A binder at this site has to cover exposed hydrophobic side chains on a set of β-strands while accommodating the charged residues and bare backbone groups around them. The target is a thermonuclease family protein from Rhodospirillales, and the binder is a helical minibinder of 69 residues. Every structure described here, and every gain, loss or tie, comes from computation rather than measurement.

Target sequence: MHVKRTLAWLFLTAALAPAAGAAPLRCPEDAEGGACVWGRAEGFEASAVQVRGLRIQLLGVQAPSPRDLCTNKTAKTEFACGRPANKRMGELLAKGVACDIMDVTGDTLYGRCRVAEGDLARMLVTAGLLRATKDGAYEPEQVAAMAGRKGLWAADIIPPKDWEAARRRSEKD

Starting binder: MSKQEFAGIIIELIMEVIDEGPDASPEELYAIARKVTEDYIKENKLSEEDSDILMKYFDMFFKIIMKNR

This is the structural model for those sequences.
Amino acid sequence: MHVKRTLAWLFLTAALAPAAGAAPLRCPEDAEGGACVWGRAEGFEASAVQVRGLRIQLLGVQAPSPRDLCTNKTAKTEFACGRPANKRMGELLAKGVACDIMDVTGDTLYGRCRVAEGDLARMLVTAGLLRATKDGAYEPEQVAAMAGRKGLWAADIIPPKDWEAARRRSEKD
Amino acid sequence: MSKQEFAGIIIELIMEVIDEGPDASPEELYAIARKVTEDYIKENKLSEEDSDILMKYFDMFFKIIMKNR
Repeated sequence: MHVKRTLAWLFLTAALAPAAGAAPLRCPEDAEGGACVWGRAEGFEASAVQVRGLRIQLLGVQAPSPRDLCTNKTAKTEFACGRPANKRMGELLAKGVACDIMDVTGDTLYGRCRVAEGDLARMLVTAGLLRATKDGAYEPEQVAAMAGRKGLWAADIIPPKDWEAARRRSEKD
Repeated sequence: MSKQEFAGIIIELIMEVIDEGPDASPEELYAIARKVTEDYIKENKLSEEDSDILMKYFDMFFKIIMKNR
């Protein structure tokens, strides 16, 4: 009675494939690396997603501190610096997410997530809403976002001090 | 085995159990998912050390998933 009770269930996944026209994002069957999780999702804070009860911190990015305030000089308003990233994630997550789990620290999952439009972290850095980590995959996107004055790099935004420091370093190079 | 591999195995096993029994209670899902995890350990002949780690990840991620569903 011990025949084929474990992962043999994967043979039936083809019968569960969604109909054409609105195929959801899915994890590849033979994806490189470890676990992948996919489904409907929402943004969590400035740089994480929640999918199927799991909170996955985006790998390769730095969020503004939760206490950092940004100022829009044109609108004369203050806002939490991470809010634009959280809002943009919500828009990009509308059609679901697929995340590869790349690391685990304590009870925190770190991953690379894709949405219908592409790599989620890359798009957020390109939009100037998150910074790239040092030696991370997204430094070229940050350089482009700074040069294009995107998001929190815009001239009418007063960003946190660490963003100002990063801009000053790039100007001296 | 790496931490990433332990987490991947556990998350996949829990999600498959949930998908097959979406109306089951958390207590029923726990019992089923725990048995599936124990069967995985036996069938793959995991060491006692690896089995202990896998079961710790099972308890941790099952609790997180049920809390946030």

At the start, binder residues Ile11, Met15, Phe61 and Ile65 cover the target's Leu54 and Leu109 between them. Nearby, binder Asp19 forms a salt bridge with target Arg52. Each design is made from the best one so far, called the parent sequence, and compared with it.

## Design 1

Adding M15I, E16K and F61M to the binder should make binding far weaker. In the parent, Met15 lies against target Arg52 and Leu54, Phe61 meets target Leu109, and Glu16 only grazes the target. The variant cannot be placed reliably. Reshaping two hydrophobic contacts at once may spoil the fit, though the charge reversal could also contribute.

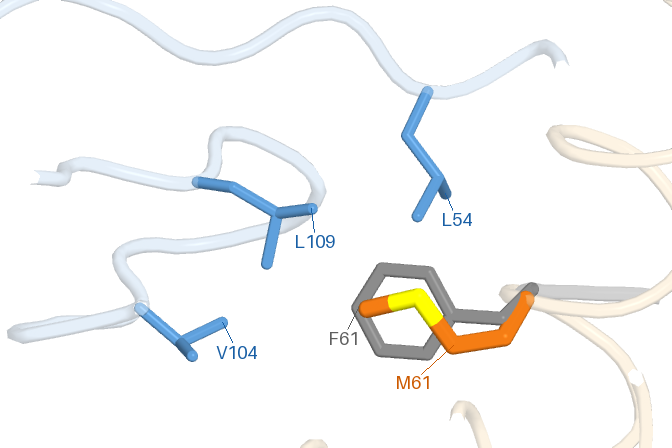
F61M laid onto the parent's pose, with the old side chain gray, the new one orange and target Leu54, Val104 and Leu109 blue. Only one of the repeated predictions is pictured each time, with dashes for its possible hydrogen bonds; only those that persist from model to model count as bonds in the text.

## Design 2

Following K3R, A7V and G8K, the target is predicted to be bound far worse. Binder Arg3 trades a hydrogen bond to the backbone of target Val104 for contact with that residue and a salt bridge to target Asp103. Binder Lys8 reaches target Gly34 and Ala35, while Val7 makes only glancing contact. The binder shifts, and its Ile11 leaves target Leu109. The added bulk may push helix 1 out of place, costing more than the new contacts return.

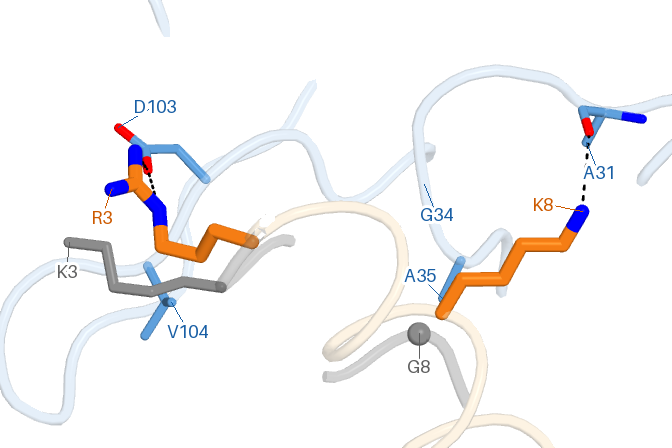
G8K and K3R near target Ala31, Gly34, Ala35, Asp103 and Val104.

## Design 3

Carrying K3L, Q4H and M60I, the modelled complex appears far less stable. The parent's Lys3 and Gln4 hydrogen-bond to the backbone of target Val104 and Ile101, respectively, and its Met60 rests on target Gly106 and Asp107. Leucine's side chain cannot form such a bond, but without a dependable pose the loss cannot be assigned to one swap.

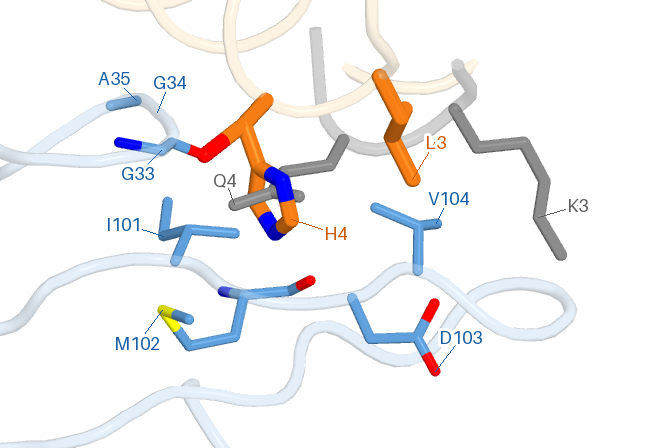
Q4H and K3L beside target Gly33 to Ala35 and Ile101 to Val104.

## Design 4

Adding L13Q, I18L and E43T should weaken binding greatly. The parent's Leu13 and Ile18 hardly reach the target, whereas its Glu43 hydrogen-bonds to target Thr6. No trustworthy complex emerges. Threonine may be too short to keep that bond, or the polar Gln13 may disturb the binder's own packing.

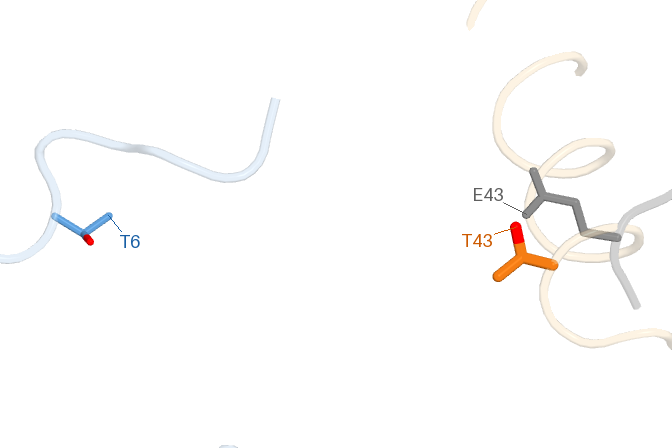
E43T with target Thr6.

## Design 5

Following S2K, the target is expected to be bound about as well as by the parent sequence. Neither serine nor lysine at this binder loop position keeps a steady contact, so the added charge presumably has no partner. The swap is not kept.

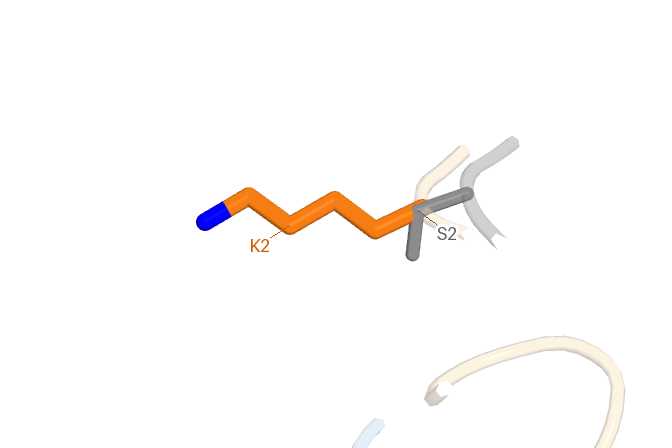
S2K, with no target residue close enough to be drawn.

## Design 6

Carrying D19K, E20K and F61I, the predicted complex appears far less stable, and its arrangement is uncertain. Binder Lys19 puts a positive charge where aspartate paired with target Arg52, and Lys20 adds another at a position that had only brushed target Trp9. Binder Ile61 offers target Leu109 less surface than the ring did. Repulsion and poorer packing are both plausible causes.

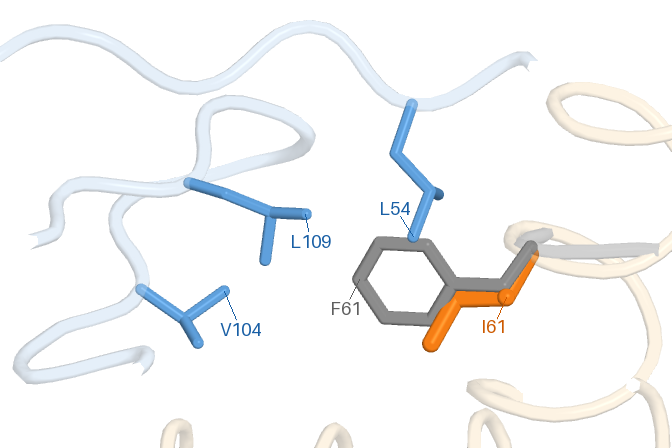
F61I laid onto the parent's pose, near target Leu54, Val104 and Leu109.

## Design 7

Adding A7S, Y57F and I64R should make binding much weaker. The parent's Tyr57 leans on target Val104, while its Ala7 and Ile64 make only marginal contact. The swaps remove a hydroxyl at binder position 57, add one at 7 and introduce a long cation at 64. The variant has no convincing pose, and the old contacts do not explain why.

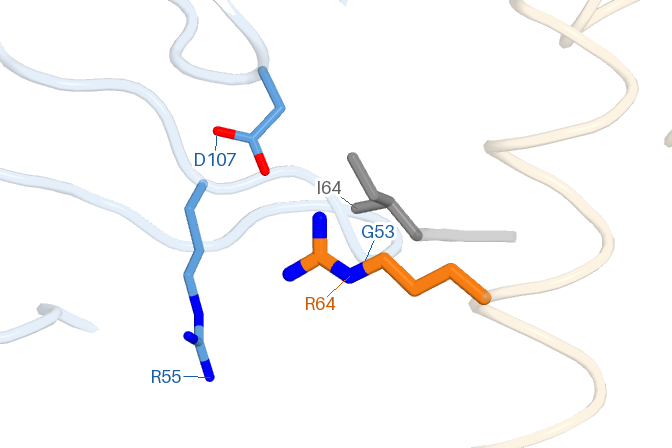
I64R laid onto the parent's pose, near target Gly53, Arg55 and Asp107.

## Design 8

Following S25T, the target is predicted to be bound worse. The binder shifts, yet neither residue at this loop position is in steady contact with the target, so direct contacts do not account for the loss.

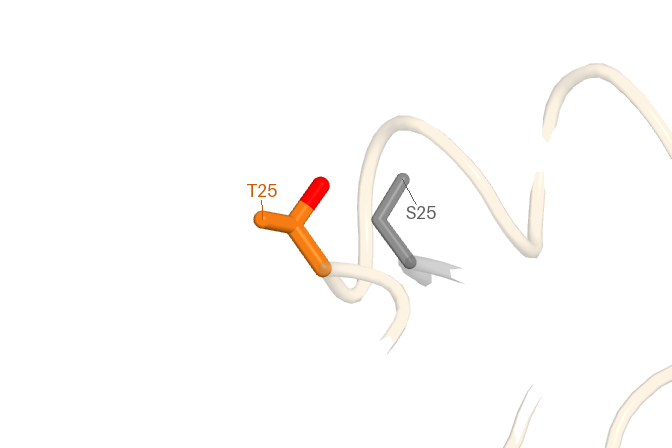
S25T, with no target residue within drawing range.

## Design 9

Carrying E16K, M60Q and F61Y, the computed complex appears far less stable. The parent's Met60 and Phe61 sit against the target stretch from Gly106 to Leu109, and both swaps there add polar groups that may be costly to bury. No reliable pose is available to check this, and E16K, shared with design 1, remains another suspect.

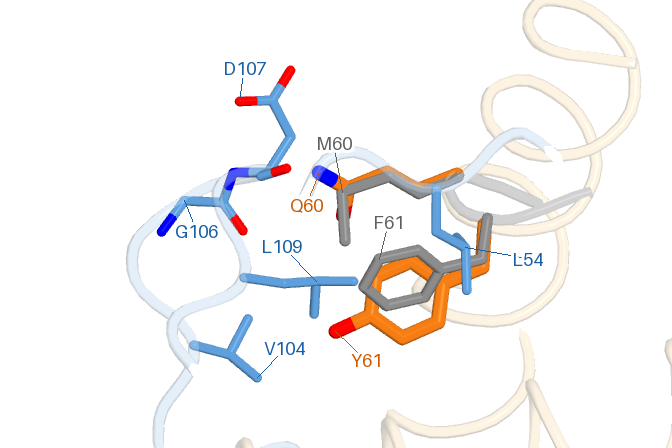
F61Y and M60Q laid onto the parent's pose, near target Leu54, Val104, Gly106, Asp107 and Leu109.

## Design 10

Adding Q4Y, I18V and I64Q should make binding tighter. Binder Tyr4 gives up glutamine's hydrogen bond to the backbone of target Ile101 but spreads across target Gly34, Met102 and Asp103. Where isoleucine made little contact, binder Gln64 lies along target Leu54 and hydrogen-bonds to the backbone of target Arg55. Binder Val18 has no lasting contact.

Binder Phe61 also gains target Leu54, and binder Asn68 gains target Gln50. A broad ring and a satisfied backbone group are plausible benefits, though their shares cannot be separated. This design becomes the parent sequence.

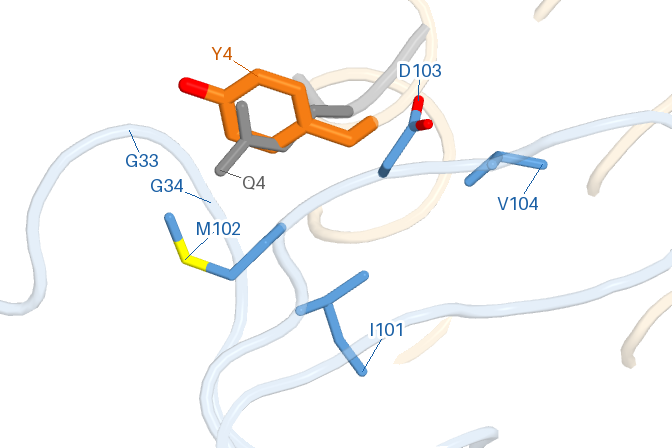
Q4Y beside target Gly33, Gly34 and Ile101 to Val104.

## Design 11

Following M15Q, D19F and F61Y, the target is expected to be bound far worse. Binder Gln15 hydrogen-bonds to the backbone of target Arg52, and Phe19 contacts that arginine without a salt bridge. The binder moves, its Glu20 takes over the ion pair, and its Lys3 meets target Val104. Positions 15 and 61 both lose target Leu54, which suggests that the new contacts do not make up for lost hydrophobic cover.

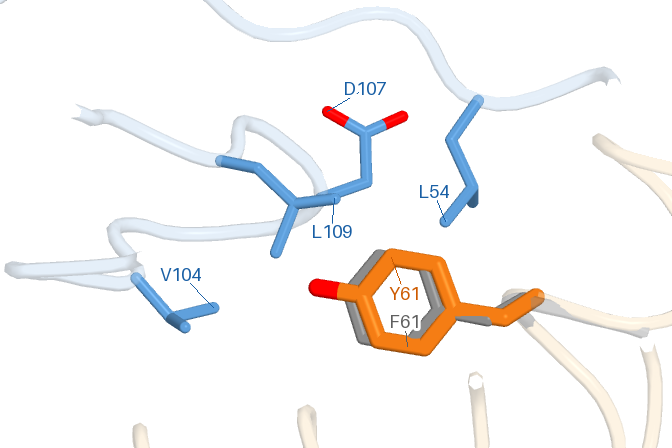
F61Y with target Leu54, Val104, Asp107 and Leu109.

## Design 12

Carrying M60I alone, the modelled complex appears more stable. Methionine and isoleucine both rest against target Asp107, so the contacts do not explain the gain, although the stiffer, branched side chain may fit more snugly. The loss in design 3 therefore probably comes from its other swaps, though the parent differs. M60I is carried forward.

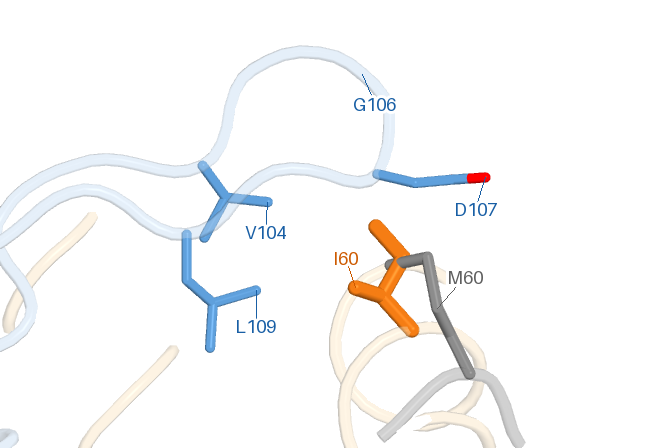
M60I near target Val104, Gly106, Asp107 and Leu109.

## Design 13

Adding M15D, I60L and N68Q should make binding far weaker, and the variant finds no secure placement. Binder Asp15 puts a charge where methionine covered target Leu54. Binder Leu60 changes the shape facing target Asp107, and Gln68 lengthens the side chain that hydrogen-bonded to the backbone of target Gly53. Any of these could be responsible.

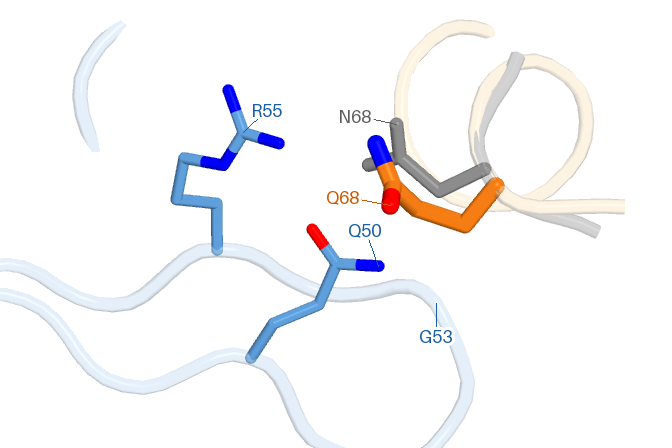
N68Q laid onto the parent's pose, near target Gln50, Gly53 and Arg55.

## Design 14

Following D19Q, the target is predicted to be bound far worse. The binder's salt bridge to target Arg52 becomes a hydrogen bond from a neutral amide. As the only swap, it suggests that the negative charge itself matters, in keeping with the losses in the designs carrying Lys19 or Phe19.

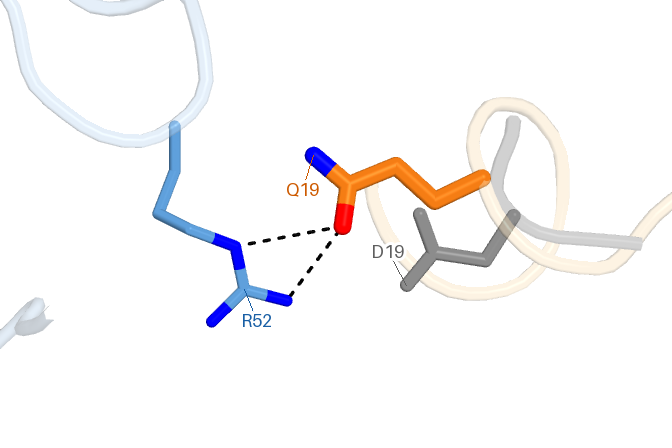
D19Q with target Arg52, the old binder laid onto the new pose.

## Design 15

Carrying E5Q, M15L and K45E, the computed complex appears more stable. Binder Leu15 keeps target Arg52 but loses target Leu54, and as the pose shifts, binder Tyr4 leaves target Gly34. Binder Gln5 only skims target Gly33, as glutamate did, and position 45 has no persistent contact before or after. These contacts do not explain the gain, but they show that position 15 need not reach Leu54. All three swaps are kept.

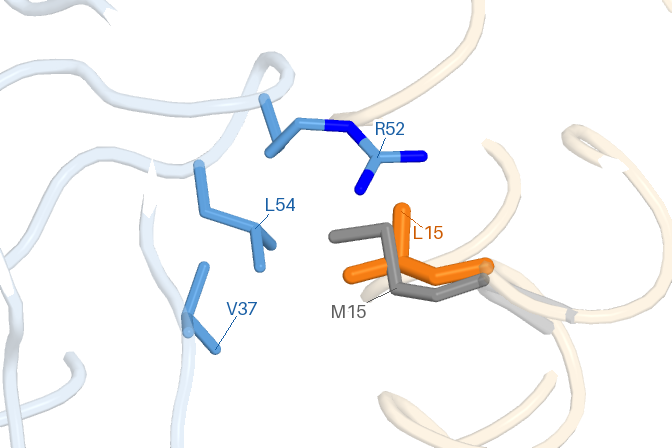
M15L near target Val37, Arg52 and Leu54, the old binder laid onto the new pose.

## What the predictions favor

Design 15 is the best overall, combining Q4Y, E5Q, M15L, I18V, K45E, M60I and I64Q. It is predicted to bind far better than the starting binder, with a confidently modelled interface.

Final binder: MSKYQFAGIIIELILEVVDEGPDASPEELYAIARKVTEDYIKENELSEEDSDILMKYFDIFFKQIMKNR

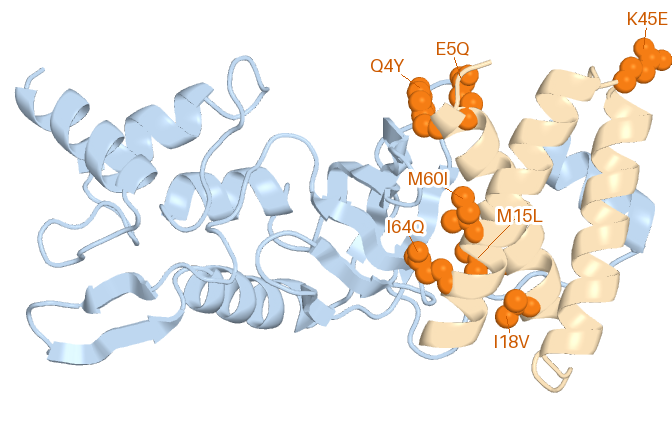
The whole final complex, with the target pale blue, the binder pale orange and side chains that differ from the start as orange spheres.

The predictions favor hydrophobic cover for target Leu54 and Leu109, supplied by binder Ile11, Phe61 and Ile65. Beside this patch, binder Tyr4 lies over target Met102 to Val104, Tyr57 meets Val104, and Glu16 touches target Leu7. Around the edge, binder amides at 64 and 68 hydrogen-bond to the backbone of target Arg55 and Gly53, and Leu15 lies against target Arg52. The preferences established by single swaps are a negative charge at binder position 19, paired with Arg52, and isoleucine over methionine at 60, against target Asp107.

The clearest thing to avoid is removing the charge from binder Asp19. With less certainty, because these swaps always come in groups, the predictions also disfavor replacing binder Phe61, putting polar residues at 15 or 60, reversing the charge at 16, and adding bulk at 7 and 8.